Editing a minibinder against a ribonuclease HI family protein

The target is a ribonuclease HI family protein.

Target sequence: MKTTIYTDGACYPNPGIMGVGIVIEQNNKIIKEISKKLNRGTNNTAEYMAVIIALEEAKKMRISSIDLFIDSALVVGQLEYGYKINKPHLKELNDKVSDLRKEFKKVTIVRNERENNERADRLSKKAIFGP

Starting binder: QNESKLNRLQRRIAERMAEKYPDLGDAEDLEDQLEDVIFNGDSSQLPIAKALYDVMTEEEKEELLRQFKEDYGERGQNALRKFFRRFQ

The two are predicted to dock like this:
Amino acid sequence: MKTTIYTDGACYPNPGIMGVGIVIEQNNKIIKEISKKLNRGTNNTAEYMAVIIALEEAKKMRISSIDLFIDSALVVGQLEYGYKINKPHLKELNDKVSDLRKEFKKVTIVRNERENNERADRLSKKAIFGP
Amino acid sequence: QNESKLNRLQRRIAERMAEKYPDLGDAEDLEDQLEDVIFNGDSSQLPIAKALYDVMTEEEKEELLRQFKEDYGERGQNALRKFFRRFQ
Repeated sequence: MKTTIYTDGACYPNPGIMGVGIVIEQNNKIIKEISKKLNRGTNNTAEYMAVIIALEEAKKMRISSIDLFIDSALVVGQLEYGYKINKPHLKELNDKVSDLRKEFKKVTIVRNERENNERADRLSKKAIFGP
Repeated sequence: QNESKLNRLQRRIAERMAEKYPDLGDAEDLEDQLEDVIFNGDSSQLPIAKALYDVMTEEEKEELLRQFKEDYGERGQNALRKFFRRFQ
């Protein structure tokens, strides 16, 4: 069974209210959507929080292997390409993701291009602005 | 001191942005946005992206490229080159 997760974090204004959008698919069917408003932060924090919330939900669903599509070049770079983490608060979030990844048999991280992340983007904006 | 050269450069740029374009926000808020603006290219951030490009000297653009390569490698440096091409 193939599980694909798309994540998007939004912060509007930036800094300001954060929103996260998450779509979980199995066998090309959407099985869960999350649209969640968070406290004040930055867009980079929202992107990390979207990943954290997605992995926590996948753990609750007992999913063992994930293709994780992230709509943030910085977050993907810091998780996969050895990008330096210059902000302490992002280091804390990066460490949390790394710890959560240990709970899974496999998490494959792929940078998602913005136009391919349309549903997660709508969910993150819905979280901030409402229906 | 633990602060990176990239952080210090970005802070100086953000301070200049806030001085020249006070309606965009204060320097701390702008500083937090610079890498997001560079990496993501979101059209909603176009005024901040234009201000970022506008306030940098050519020497600062070259220094930012060097610091992005140092911290983020060729991939990160190329993202910054792509950002600069939007405004050339």

All structures and changes in binding described here are computed, and none has been checked by experiment.

Problem: The first mutant carries the binder edits N7T and Q33Y. Asn7, in helix 1, hydrogen-bonds to the backbone of target Asn86, and Gln33, in helix 2, to that of target Asn14. Is it predicted to outperform the baseline, the best design so far?

Solution: No, it underperforms and is dropped. Thr7 only grazes target Asn86, and Tyr33 rests against target Asn14 without bonding. Either lost amide could be responsible.

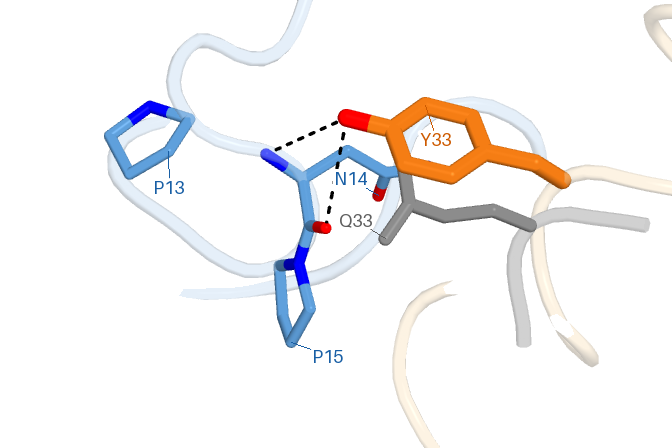
Q33Y beside target Pro13, Asn14 and Pro15, with the old side chain gray, the new one orange and target residues blue. The close-ups each come from a single predicted structure, whose polar contacts are dashed; only those that persist from model to model count as bonds in the text.

Problem: Asp36, in helix 2, lies against target Asn43 and hydrogen-bonds to it. Would predicted binding be better or worse after D36S?

Solution: Worse, apparently. Ser36 makes no lasting contact, probably because it is shorter and lacks the carboxylate.

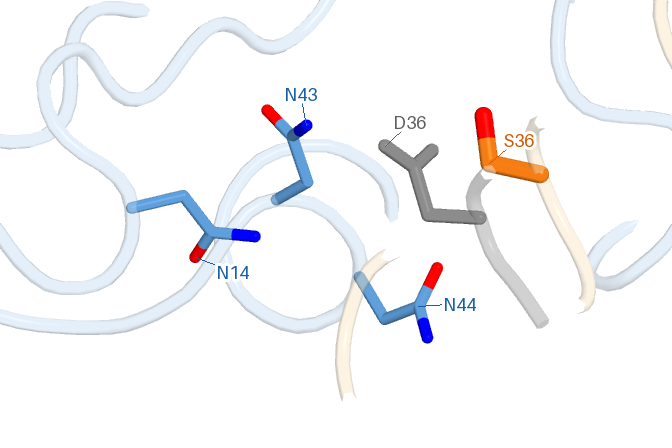
D36S near target Asn14, Asn43 and Asn44.

Problem: Leu6, in helix 1, grazes target Asn86. Asp71, in helix 4, pairs backbones with target Lys84 and hydrogen-bonds to target Asn86. Would L6E with D71S be expected to mature affinity?

Solution: No, predicted affinity erodes sharply, and no reliable bound arrangement emerges. Asp71 had more contacts to lose, but the edits cannot be separated.

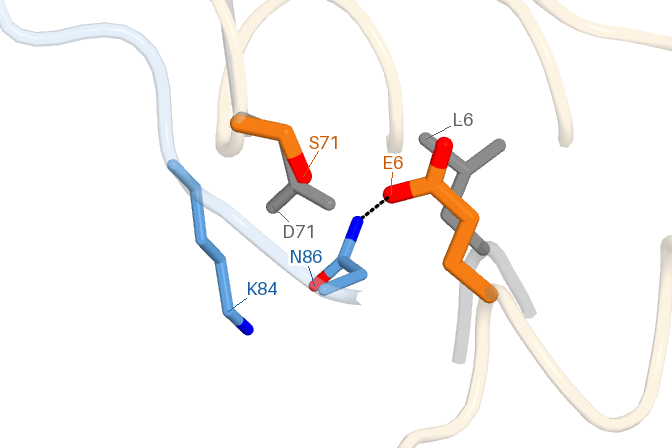
D71S and L6E with target Lys84 and Asn86.

Problem: Gln10, in helix 1, has no regular partner on the target. Does Q10E beat the baseline in predicted binding?

Solution: No, it is on par, so Gln10 stays. Glu10 finds no partner either.

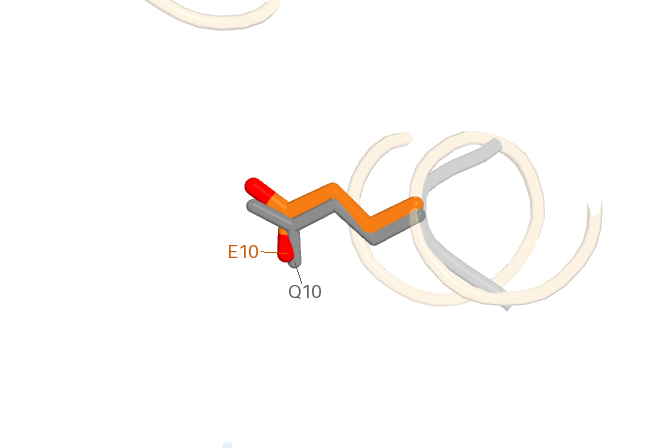
Q10E, with no target residue close enough to draw.

Problem: Asp32, in helix 2, sits against target Thr42. Should modelled binding strengthen or weaken after D32E?

Solution: It strengthens, and D32E joins the baseline. Glu32 hydrogen-bonds to target His89, which the extra methylene presumably brings within reach.

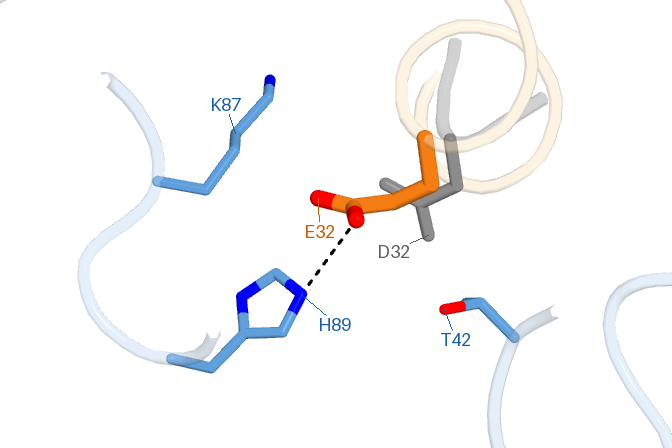
D32E among target Thr42, Lys87 and His89.

Problem: In helix 2, Phe39 nestles against target Ala73, Leu74 and Tyr83, while Asn40 brushes target Asn43, Ser72, Ala73 and Arg111. Would F39G with N40D raise computed affinity?

Solution: No, it falls, and the pair is discarded. Gly39 gives up the ring's contacts. Asp40 forms a salt bridge with target Arg111 but lies near the like charge of target Asp71. Lost hydrophobic packing is a plausible cause, though neither edit is isolated here.

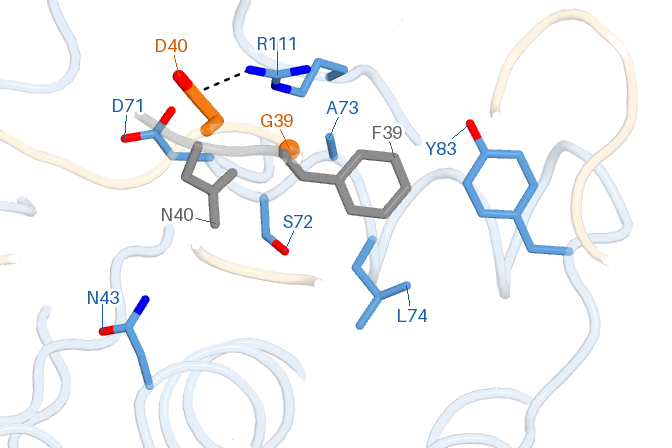
N40D and F39G near target Asp71, Ala73, Leu74, Tyr83 and Arg111.

Problem: Gly41, in the loop after helix 2, has no stable target contact. Is G41P predicted to outperform the baseline?

Solution: No, the two are level, and Gly41 remains. Pro41 also stays clear of the target, and the loop seems to tolerate its rigidity.

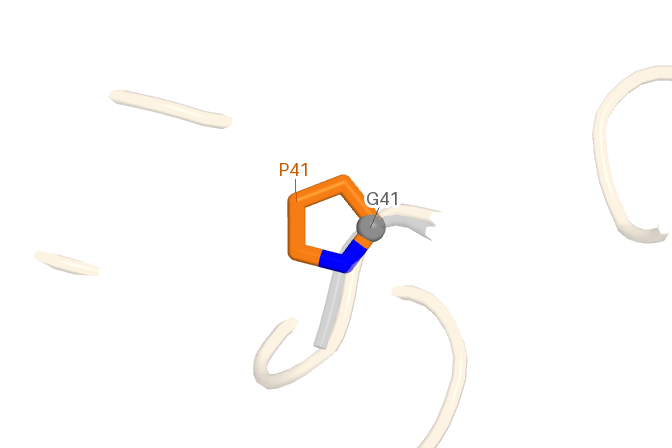
G41P, with no target residue close enough to draw.

Problem: Tyr53, in helix 3, does not engage the target. Is binding expected to be better or worse after Y53F?

Solution: Neither, it should be similar, and Tyr53 stays. Phe53 is equally uninvolved, so the hydroxyl appears dispensable.

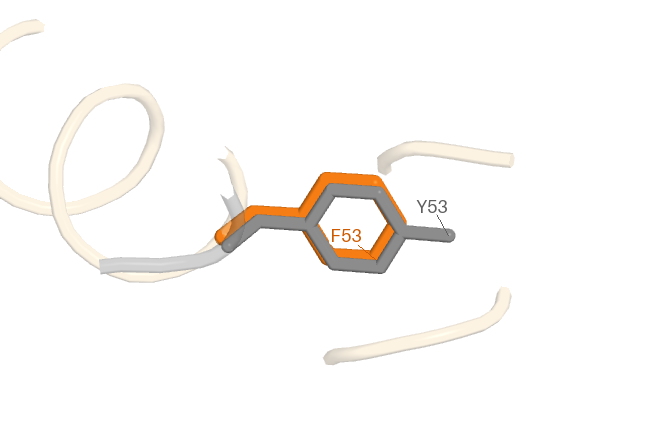
Y53F, with no target residue close enough to draw.

Problem: Glu32 hydrogen-bonds to target His89. Tyr72, in helix 4, lies against target Tyr83 and Lys84 and hydrogen-bonds to target Asn86. Would E32L with Y72M mature predicted affinity?

Solution: Yes, and both edits enter the baseline. Leu32 settles on target Thr42 and Met72 on target Tyr83. Target Lys87 trades its salt bridge with binder Glu31 for hydrogen bonds with binder Asn7 and Gln10. Nonpolar packing or this rearrangement may explain the gain, which belongs to the pair.

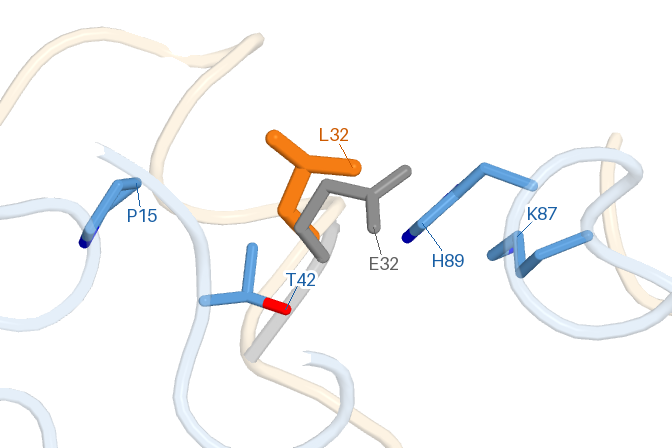
E32L among target Pro15, Thr42, Lys87 and His89.

Problem: In this baseline, Asp36 hydrogen-bonds to target Asn14 as well as Asn43. Does D36S now come out ahead in predicted binding?

Solution: No, it falls far behind. Ser36 still bonds to target Asn43 but loses the packing there and the link to target Asn14. A small hydroxyl seems a poor substitute for the carboxylate.

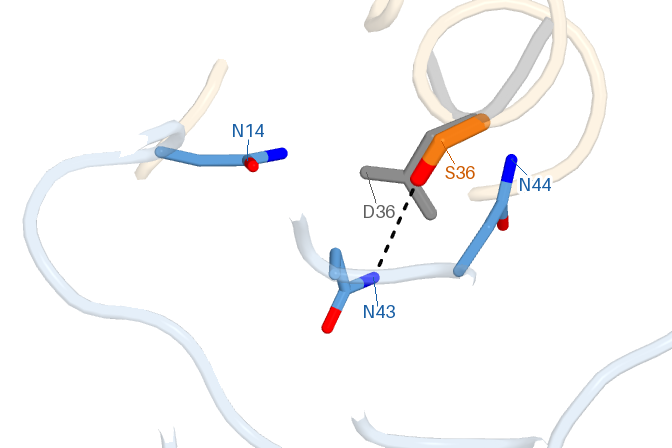
D36S beside target Asn14, Asn43 and Asn44.

Problem: Asn40 now only skims target Asn43. Would modelled binding be better or worse after N40D alone?

Solution: Better, and N40D is carried forward. Asp40 fits against target Ser72 and Ala73, hydrogen-bonding to Ser72 and to the backbone of Ala73 and Leu74. These residues lead into a target helix, where exposed backbone NH groups typically welcome a carboxylate. That suggests F39G caused the earlier loss, although the baseline has since changed.

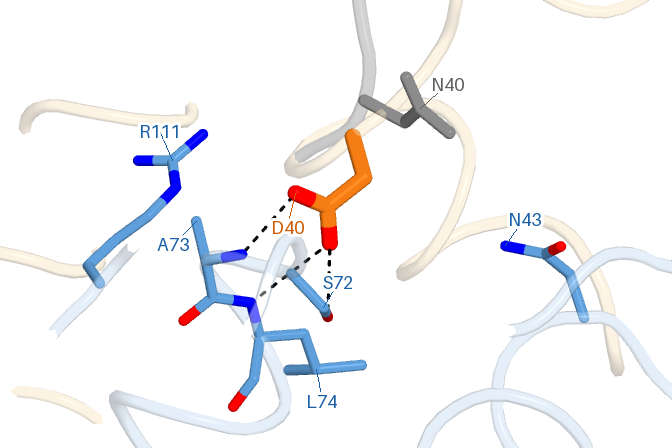
N40D near target Ser72, Ala73, Leu74 and Arg111.

Problem: Glu70, in helix 4, makes no sustained target contact. Would E70K be expected to mature affinity?

Solution: No, predicted affinity stays flat, and Glu70 is retained. Lys70 has no partner either, so the charge reversal probably goes unnoticed.

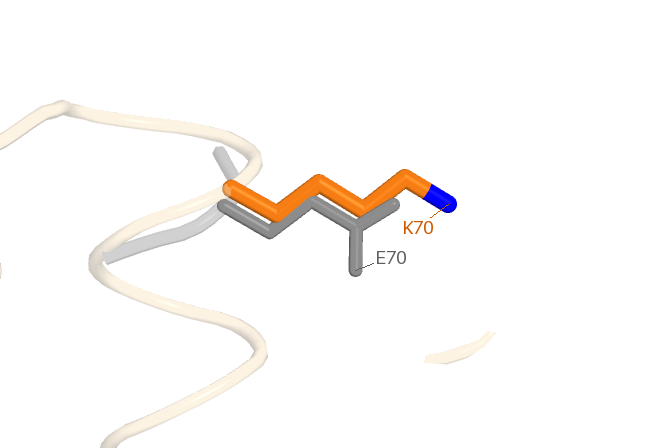
E70K, with no target residue close enough to draw.

Problem: Asn7 hydrogen-bonds to target Lys87 and the backbone of target Asn86, while Asp36 holds target Asn43. Is N7S with D36S predicted to surpass the baseline?

Solution: No, it underperforms. Ser7 merely brushes its former partners, and Ser36 keeps its hydrogen bond but packs less. Binder Glu35 gains contact with target Leu74, apparently too little to compensate. Since D36S hurts alone, the cost of N7S is uncertain.

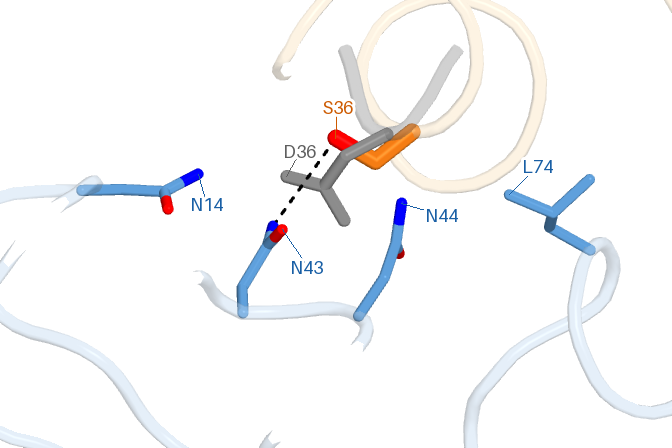
D36S with target Asn14, Asn43, Asn44 and Leu74.

Problem: Asp40 bonds to target Ser72 and the backbone of target Ala73 and Leu74. Should computed binding improve or decline after D40F?

Solution: It declines steeply, so Asp40 stays. Phe40 makes only glancing contact with target Asp71 and Arg114. A bulky ring cannot replace those hydrogen bonds, which likely explains the drop.

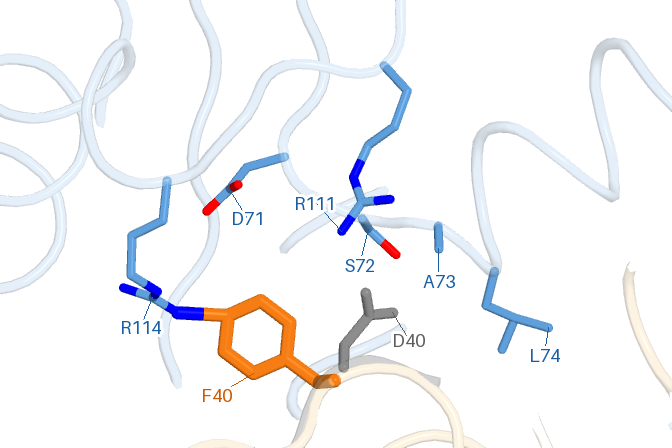
D40F near target Asp71, Ser72, Ala73, Leu74 and Arg114.

Problem: Leu32 rests on target Thr42, and Ile48, in helix 3, has no steady target contact. Would L32E with I48N count as affinity-maturing in the predictions?

Solution: No, predicted affinity erodes badly, and neither edit is kept. Glu32 touches target Thr42 and regains the bond to target His89, but binder Asp40 loses its hold on target Ser72 and the Ala73 backbone. Asn48 remains off the interface. Glutamate at 32 served well earlier, so the polar Asn48 may be unsettling the binder's fold, though this is untested.

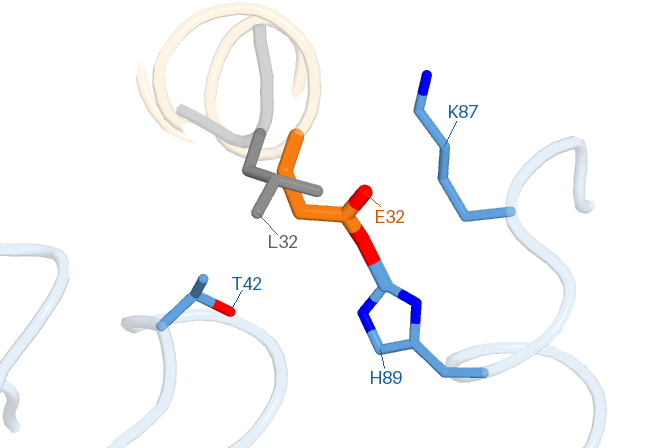
L32E among target Thr42, Lys87 and His89.

Problem: Asp42, in the loop after helix 2, currently has no lasting target contact. Is D42Q predicted to outperform the baseline?

Solution: No, it is on par and is not adopted. Gln42 hydrogen-bonds to target Tyr12 and leans on target Arg114, so the contacts do not explain the flat result.

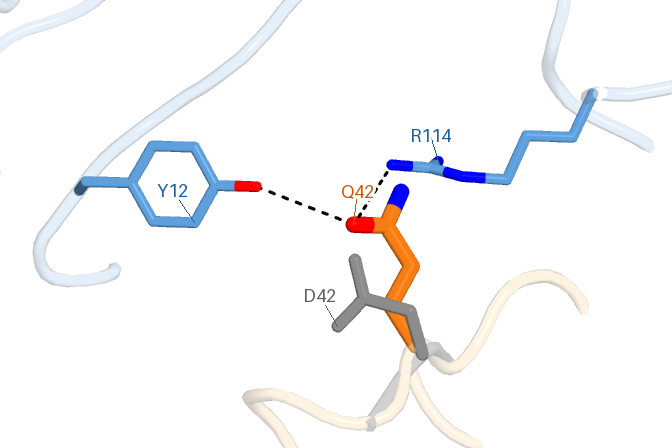
D42Q with target Tyr12 and Arg114.

Problem: Phe39 covers target Ala73, Leu74 and Tyr83. Would predicted binding be better or worse after F39K?

Solution: Far worse, with no trustworthy placement on the target. Lysine presumably brings a charge to a nonpolar patch while removing the ring that covered it.

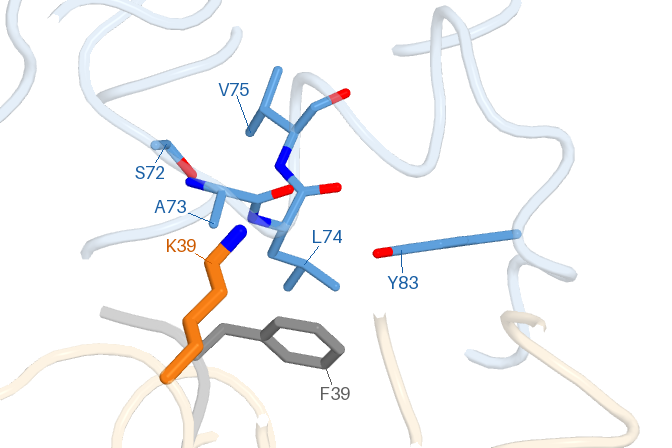
F39K laid onto the baseline's pose, near target Ala73, Leu74 and Tyr83.

Problem: Gln10 now hydrogen-bonds to target Lys87, while Asp42 has no regular partner. Would Q10E with D42Q be expected to raise affinity?

Solution: No, predicted affinity holds level, and the baseline stands. Glu10 forms a salt bridge with target Lys87, perhaps worth no more than the bond it replaces. Gln42 makes no steady contact this time.

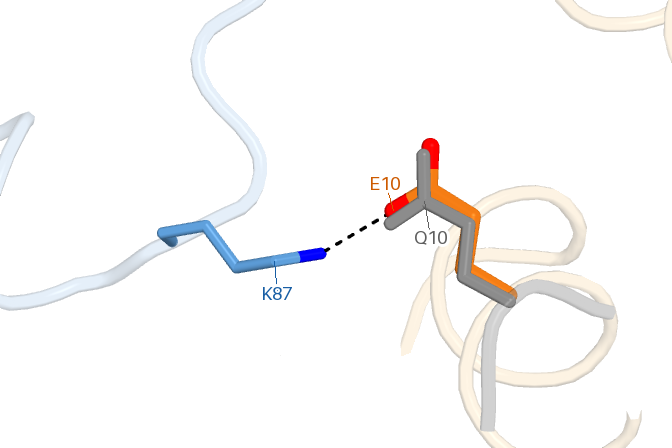
Q10E beside target Lys87.

Problem: F39V places valine where Phe39 meets target Ala73, Leu74 and Tyr83. Is this mutant predicted to outperform the baseline?

Solution: No, it underperforms. Val39 still touches target Ala73 and Leu74 but misses Tyr83. Binder Asp36 slips from target Asn43 toward Asn44, and binder Asp40 loses its bond to target Ser72. The larger ring probably helps seat helix 2.

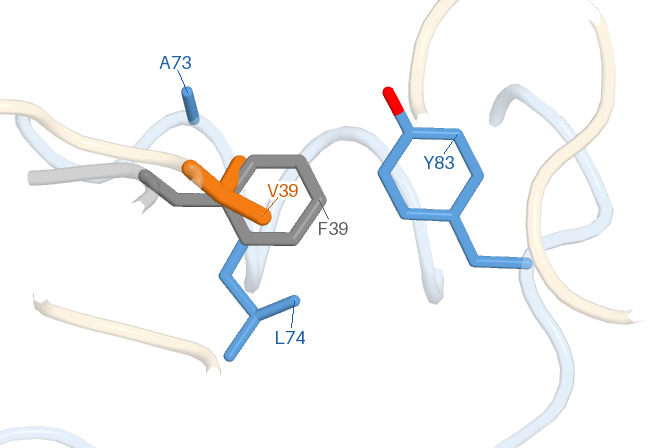
F39V near target Ala73, Leu74 and Tyr83.

The best design differs from the start by D32L, N40D and Y72M, and is predicted to bind far better, with a confidently modelled interface.

Final binder: QNESKLNRLQRRIAERMAEKYPDLGDAEDLELQLEDVIFDGDSSQLPIAKALYDVMTEEEKEELLRQFKEDMGERGQNALRKFFRRFQ

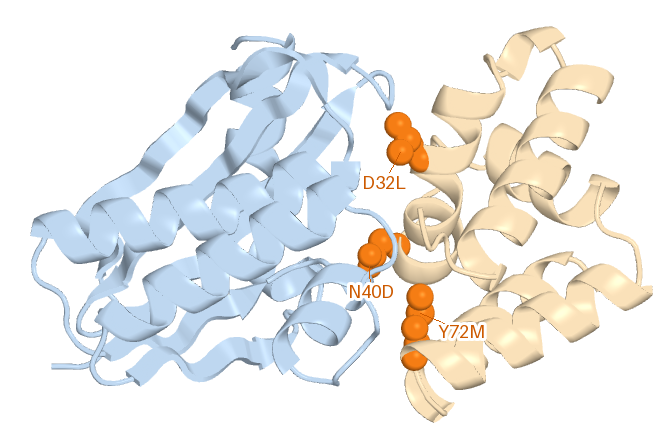
The final complex, with the target pale blue, the binder pale orange and the changed side chains as orange spheres.

The predictions favor a binder anchored by helix 2: a large hydrophobic ring at 39 over target Ala73, Leu74 and Tyr83, an aspartate at 40 meeting target Ser72 and the adjoining backbone, and another at 36 against target Asn43. At 32, glutamate reaching target His89 beats aspartate, and leucine on target Thr42 does better still when paired with Met72 on target Tyr83.

Around this core, the favored design keeps Asn7 and Asp71 on the target's Lys84 to Lys87 loop, Gln33 at target Asn14, and Ile48 in helix 3, though these were changed only in pairs. The edits tried at binder positions 10, 41, 42, 53 and 70 make little predicted difference. The changes to avoid are serine at 36, a small or charged residue at 39, and a bulky ring at 40.